# Minibinder mutations against an Acidihalobacter STAS domain-containing protein

The target is a STAS domain-containing protein from Acidihalobacter.

Target sequence: MDIVAERQGDRMQLSLMGDLDIYGVADIHAHLASALDEAATVSLDLSRVENVDAAGIQLLMAVKREAGHRDKTFALIHHSACVIEAIELCQLERFFGDPLVLRPAAGRRT

Starting binder: SEAKKIQLEALKENQEEFLKLPKKELFSYFEYWKKAQKESEKNIEKLKEAIEKVKEYIKKLKQ

Computed backbone of the complex, before any changes:
């Protein structure tokens, strides 16, 4: 999996591509923790996440908790279908608090 | 797949215990899970056993 970061002042947006799973959680956590050190608001774009497992979701839960303890904002944006399914199955919508609207996917309709 | 669904359902059941895990123990937890899951990749029954071991391991990390 790949991670790309873009900084805009005191905000950072990271984009995750490929797998959000047990094999990547350490690297993903390191990037997100570093982002939380450098910015007040961190957004994680999940639109290109192709696969997710329970460890990946737990990693996001841990980062959300860490951000809250530090009075920083961690937001999930542009959830892919597999991420939405996982969050809904675990009933974590209220824990994360981000909208699970499929607005980006509408662009490919006929 | 069924294996991922089983794991996600176990996550739902253990959310509160996971959230009590100290930050310093996070990677010990993930390493333990990775080893347990690796041994279970071939068999759903072994996966269920690995999930139970992980549930007990997380309790130890809180003590």
């Amino acid at each position: 999996m790949d991670i790309v970061a873009e900084r805009q002042g005191d905000r950072m947006q990271l984009s995750l591509m490929g797998d959000l799973d047990i094999y990547g959680v350490a690297d993903i956590h390191a990037h997100l923790a570093s982002a939380l050190d450098e910015a007040a608001t961190v957004s994680l774009d999940l639109s290109r996440v192709e696969n997710v497992d329970a460890a990946g979701i737990q990693l996001l839960m841990a980062v959300k908790r860490e951000a809250g303890h530090r009075d920083k904002t961690f937001a999930l944006i542009h959830h892919s279908a597999c991420v939405i399914e996982a969050i809904e199955l675990c009933q974590l919508e209220r824990f994360f608090g981000d909208p699970l609207v499929l607005r980006p996917a509408a662009g490919r309709r006929t | 797949s069924e294996a991922k669904k089983i794991q996600l359902e176990a996550l739902k059941e253990n959310q509160e215990e996971f959230l009590k895990l100290p930050k310093k123990e996070l990677f010990s937890y993930f390493e333990y899970w990775k080893k347990a899951q690796k041994e279970s990749e071939k068999n759903i029954e072994k996966l269920k056993e690995a999930i139970e071991k992980v549930k007990e391991y997380i309790k130890k990390l809180k003590q």

All structures and outcomes below reflect how a computer model sees the interface, and none is a laboratory measurement.

## Round 1: Leu21Glu

Leu21Glu sharply decreases predicted affinity relative to the incumbent, the best design so far, here the starting binder. Leu21 lies in the loop between binder helices 1 and 2, where its backbone hydrogen-bonds to target Arg65. The mutant cannot be placed reliably on the target. Glutamate has the same backbone groups, so the leucine side chain may be needed to shape the loop.

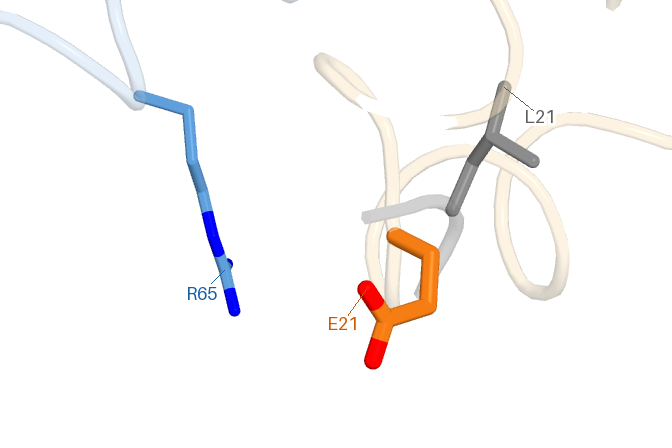
Leu21Glu beside target Arg65, with the old side chain in gray, the new one in orange and target residues in blue. Only one of the repeated predictions is pictured each time, with dashes for its possible hydrogen bonds; the description keeps to bonds found in a majority of the models.

## Round 2: Phe30Arg

With Phe30Arg, predicted affinity falls steeply. Phe30, on helix 2, rests against target Ile22, Val25, Ala55, Gln58 and Leu59, whereas the arginine variant has no dependable binding geometry. This largely nonpolar patch probably suits an aromatic ring and offers little compensation for burying a charge.

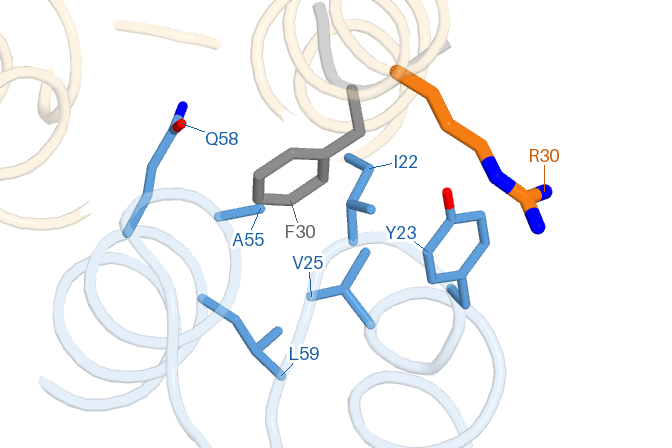
Phe30Arg with target Ile22, Tyr23, Val25, Ala55, Gln58 and Leu59.

## Round 3: Gln15Phe

Predicted affinity decreases with Gln15Phe. On helix 1, Gln15 lies against target Met61 and Leu92 and hydrogen-bonds to the backbone of Cys90. Phenylalanine keeps the packing and reaches target Phe95, but cannot form that bond. The added nonpolar contact apparently does not repay the loss.

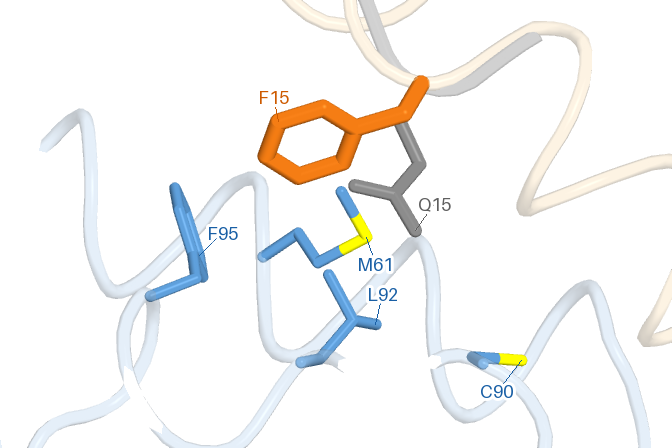
Gln15Phe with target Met61, Cys90, Leu92 and Phe95.

## Round 4: Tyr29Leu

Tyr29Leu causes a large fall in predicted affinity. Tyr29, on helix 2, both packs against target Gln58 and hydrogen-bonds to it, while the leucine variant's placement is uncertain. Leucine lacks the ring and the hydroxyl, and either could matter.

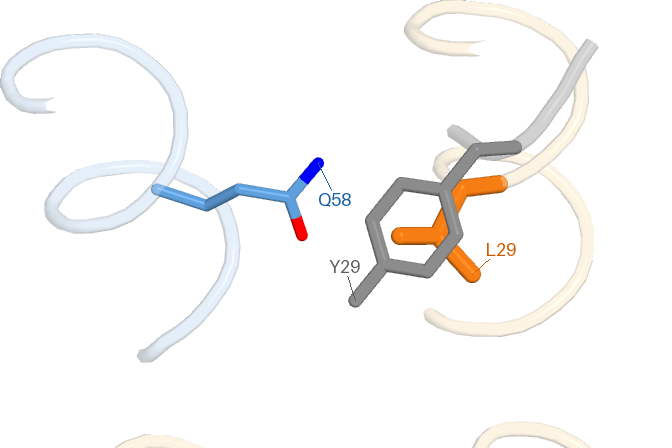
Tyr29Leu beside target Gln58.

## Round 5: Leu11His

Under Leu11His, predicted affinity decreases greatly. Leu11 extends from helix 1 toward target Ala54, Ile57, Gln58 and Cys90. No trustworthy complex emerges with histidine, whose flat, polar ring likely fits this mostly hydrophobic site poorly.

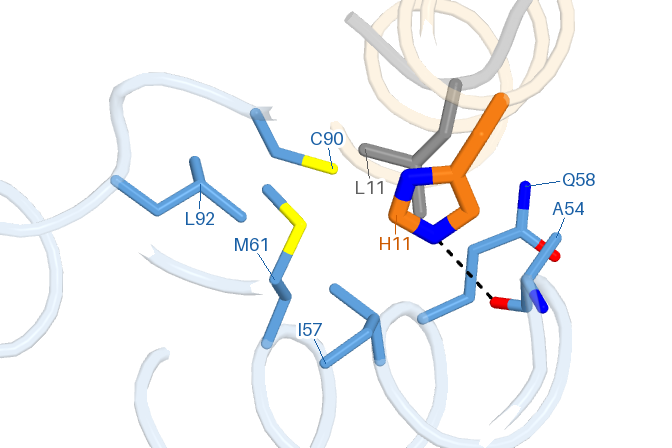
Leu11His with target Ala54, Ile57, Gln58, Met61, Cys90 and Leu92.

## Round 6: Lys5Glu and Gln7Glu

Together, Lys5Glu and Gln7Glu make predicted affinity fall sharply. These helix 1 residues only graze the target, Lys5 at Leu89 and Gln7 at Ala54, yet the double mutant has no reliable position. Added negative charge near target Asp53 is a possible cause, but the mutations cannot be judged separately.

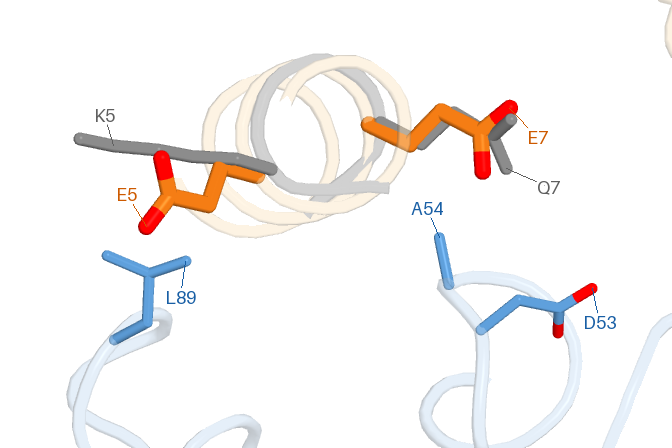
Lys5Glu and Gln7Glu with target Asp53, Ala54 and Leu89.

## Round 7: Gln37Val

Gln37Val increases predicted affinity, and this variant becomes the incumbent. Gln37, on helix 2, brushes target Ile22 and Asp53, while valine makes no persistent contact. No new interaction explains the gain, though the smaller side chain may remove an awkward polar group from the interface edge.

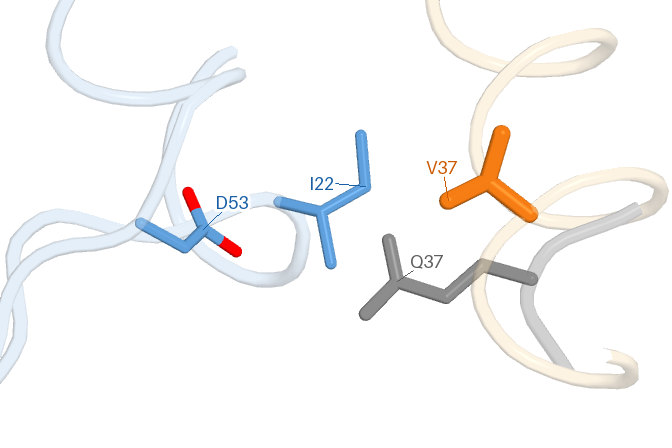
Gln37Val with target Ile22 and Asp53.

## Round 8: Glu31Ala

Predicted affinity rises with Glu31Ala, which joins Gln37Val in the incumbent. Neither side chain at this helix 2 position consistently touches the target. Elsewhere, binder Lys5 settles against target Leu89 and binder Lys12 hydrogen-bonds to target Gln91, while binder Lys23 loses its salt bridge to target Glu66. The benefit is presumably indirect, perhaps from alanine's helix preference or the removal of a negative charge.

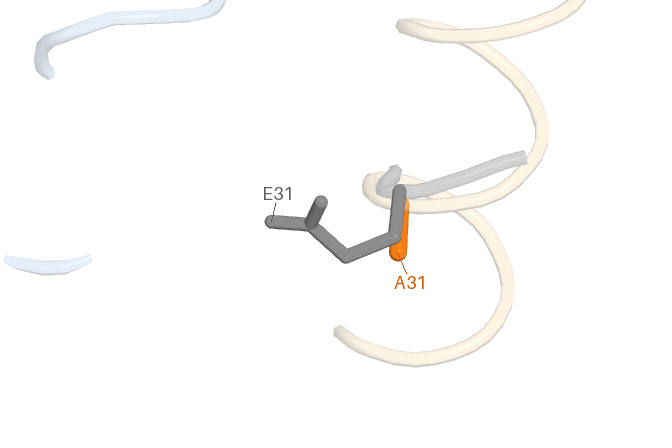
Glu31Ala, with no target residue close enough to be drawn.

## Round 9: Lys5Val and Lys12Met

Combining Lys5Val and Lys12Met greatly decreases predicted affinity. In the incumbent, Lys5 meets target Leu89, and Lys12, also on helix 1, packs and hydrogen-bonds with target Gln91. The mutant's binding mode is unresolved. Valine has less reach, methionine cannot donate that hydrogen bond, and both remove positive charge, so the cause remains ambiguous.

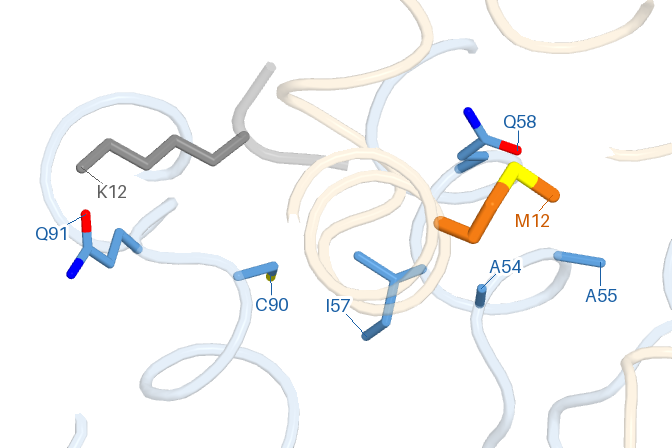
Lys12Met laid onto the earlier design's pose, with target Ala54, Ala55, Ile57, Gln58, Cys90 and Gln91.

## Round 10: Leu11Asp

Predicted affinity falls heavily with Leu11Asp. Leucine's packing against target Ala54, Ile57, Gln58 and Cys90 gives way to a complex that cannot be modelled with confidence. Aspartate is short and charged, and together with histidine in round 5 it suggests that this site needs nonpolar bulk.

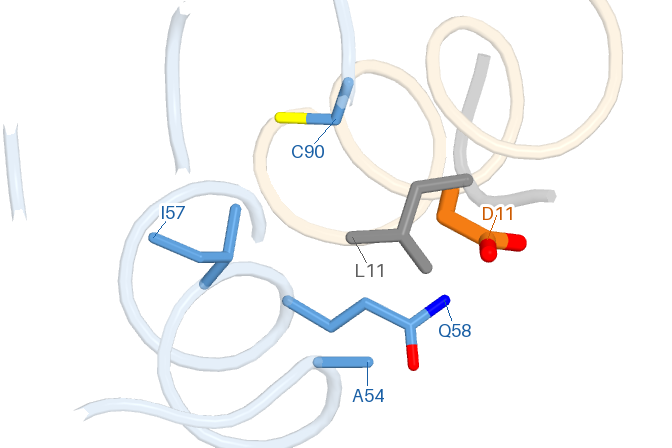
Leu11Asp laid onto the earlier design's pose, with target Ala54, Ile57, Gln58 and Cys90.

## Round 11: Phe27Leu

Phe27Leu brings a large decrease in predicted affinity. From helix 2, Phe27 covers target Val25, Ala26 and His29, but leucine reaches only Ala26. Binder Lys4 also loses a hydrogen bond to the backbone of target Val52. Binder Lys23 regains its salt bridge, and binder Leu8 and Lys12 pick up target Cys90, without offsetting these losses. The ring's breadth seems to matter beyond hydrophobicity alone.

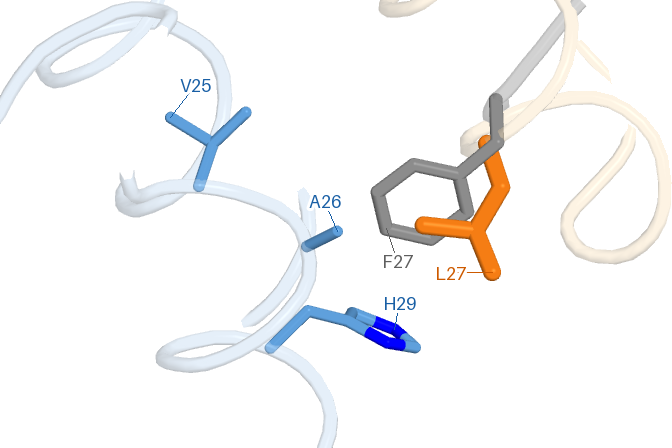
Phe27Leu with target Val25, Ala26 and His29.

## Round 12: Lys23Thr and Lys62Leu

With Lys23Thr and Lys62Leu, predicted affinity increases, and both enter the incumbent. Early in helix 2, Lys23 merely leans on target Glu66, whereas threonine hydrogen-bonds to it. Binder position 62, on helix 3, has no lasting target contact before or after. The new bond is a plausible contributor, but neither mutation is tested alone.

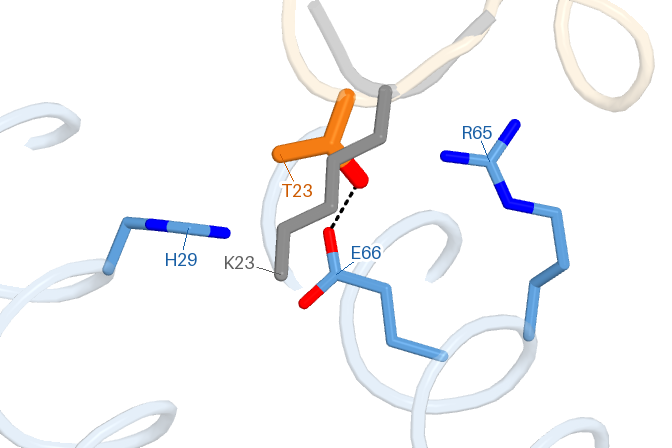
Lys23Thr with target His29, Arg65 and Glu66.

## Round 13: Asn14Ser

Asn14Ser makes predicted affinity fall substantially. Asn14, on helix 1, has no regular target partner, while serine just reaches target Gln58. Binder Leu8 and Lys12 gain contact with target Cys90. These contacts do not explain the large loss, and asparagine may instead support the binder's own structure.

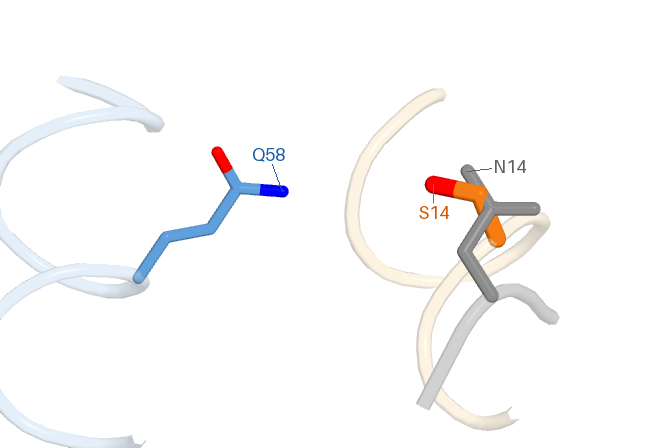
Asn14Ser beside target Gln58.

## Round 14: Lys24Glu

A steep decrease in predicted affinity follows Lys24Glu. This helix 2 position stays clear of the target with either residue, and binder Leu8 and Lys12 again pick up target Cys90. The contacts offer no explanation, although the charge reversal could act at longer range.

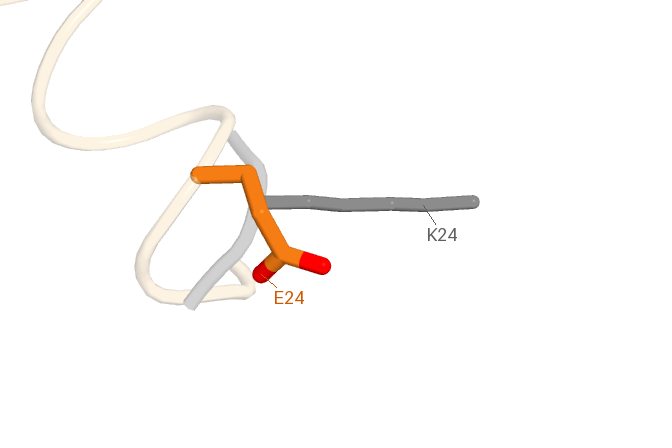
Lys24Glu, with no target residue near enough to be drawn.

## Round 15: Leu26Thr

For Leu26Thr, predicted affinity falls by a wide margin. Leu26, on helix 2, sits against target Ala62, while threonine hydrogen-bonds to target Arg65 instead. Binder Thr23 loses its bond to target Glu66, and binder Phe27 leaves target Val25 and Ala26, although the Cys90 contacts of round 14 recur. The smaller, polar residue appears to unsettle this end of the helix.

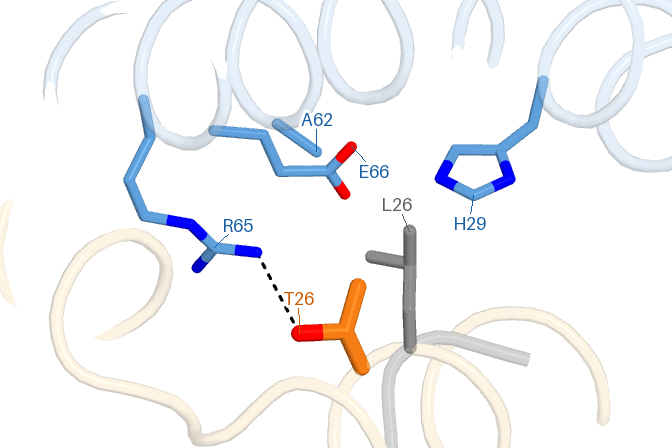
Leu26Thr with target His29, Ala62, Arg65 and Glu66.

## Round 16: Lys38Asp

Lys38Asp decreases predicted affinity. Both side chains only skim target Tyr23 from helix 2. Binder Leu8 trades target Leu89 for Cys90, binder Lys12 also gains Cys90, and binder Leu11 gains target Met61. These shifts give no clear cause, but the negative charge or aspartate's weak helix preference may contribute.

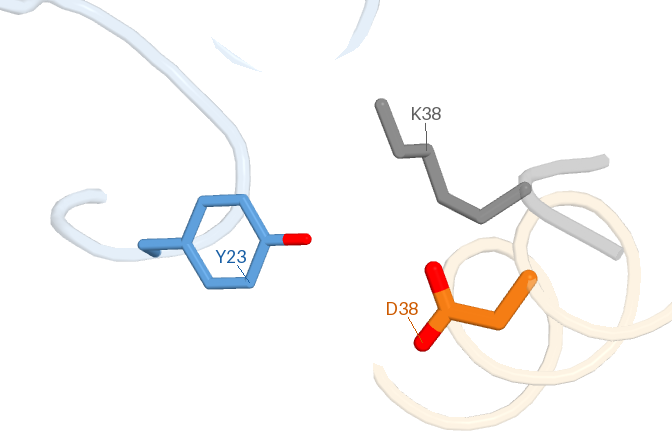
Lys38Asp beside target Tyr23.

## Final design

The best design is the round 12 incumbent, carrying Lys23Thr, Glu31Ala, Gln37Val and Lys62Leu. Its predicted affinity is far higher than the starting binder's, and its interface is modelled with confidence.

Final binder: SEAKKIQLEALKENQEEFLKLPTKELFSYFAYWKKAVKESEKNIEKLKEAIEKVKEYIKKLLQ

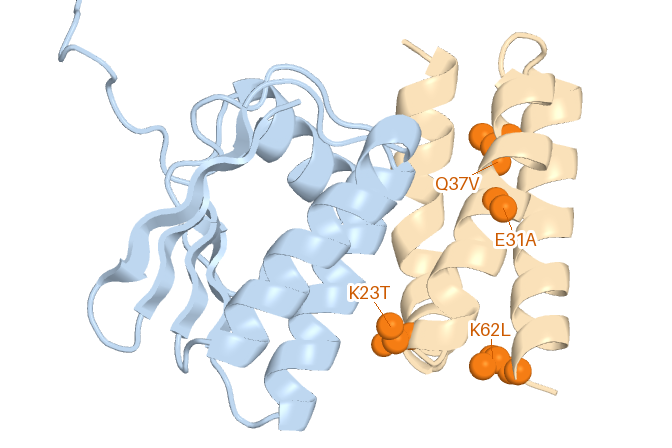
The final complex, with the target in pale blue, the binder in pale orange and side chains that differ from the start as orange spheres.

## What the predictions favor

The predictions favor a hydrophobic interface carried by binder helices 1 and 2. Aliphatic side chains suit binder position 11, near target Ala54, Ile57 and Cys90, and position 26, against target Ala62. Aromatic rings suit position 27, over target Val25, Ala26 and His29, and position 30, among target Ile22, Ala55 and Leu59. Binder Leu8, Phe18, Leu19, Trp33 and Lys34 add packing, and Lys4 bonds to target Asn51 and Val52, but none of these is varied.

Polar groups are favored at particular places: binder Tyr29 against target Gln58, and possibly binder Thr23 against target Glu66. Glutamine is preferred to phenylalanine at binder position 15, although its bond to target Cys90 is absent from the final model. The binder's Leu21, whose backbone meets target Arg65, and Asn14 are best retained, while peripheral positions 31 and 37 favor small nonpolar residues.

The changes to avoid are polar or charged replacements at the hydrophobic anchors, loss of the aromatic rings, and added acidic residues. Every variant that introduces aspartate or glutamate has lower predicted affinity, even where the position lies away from the target.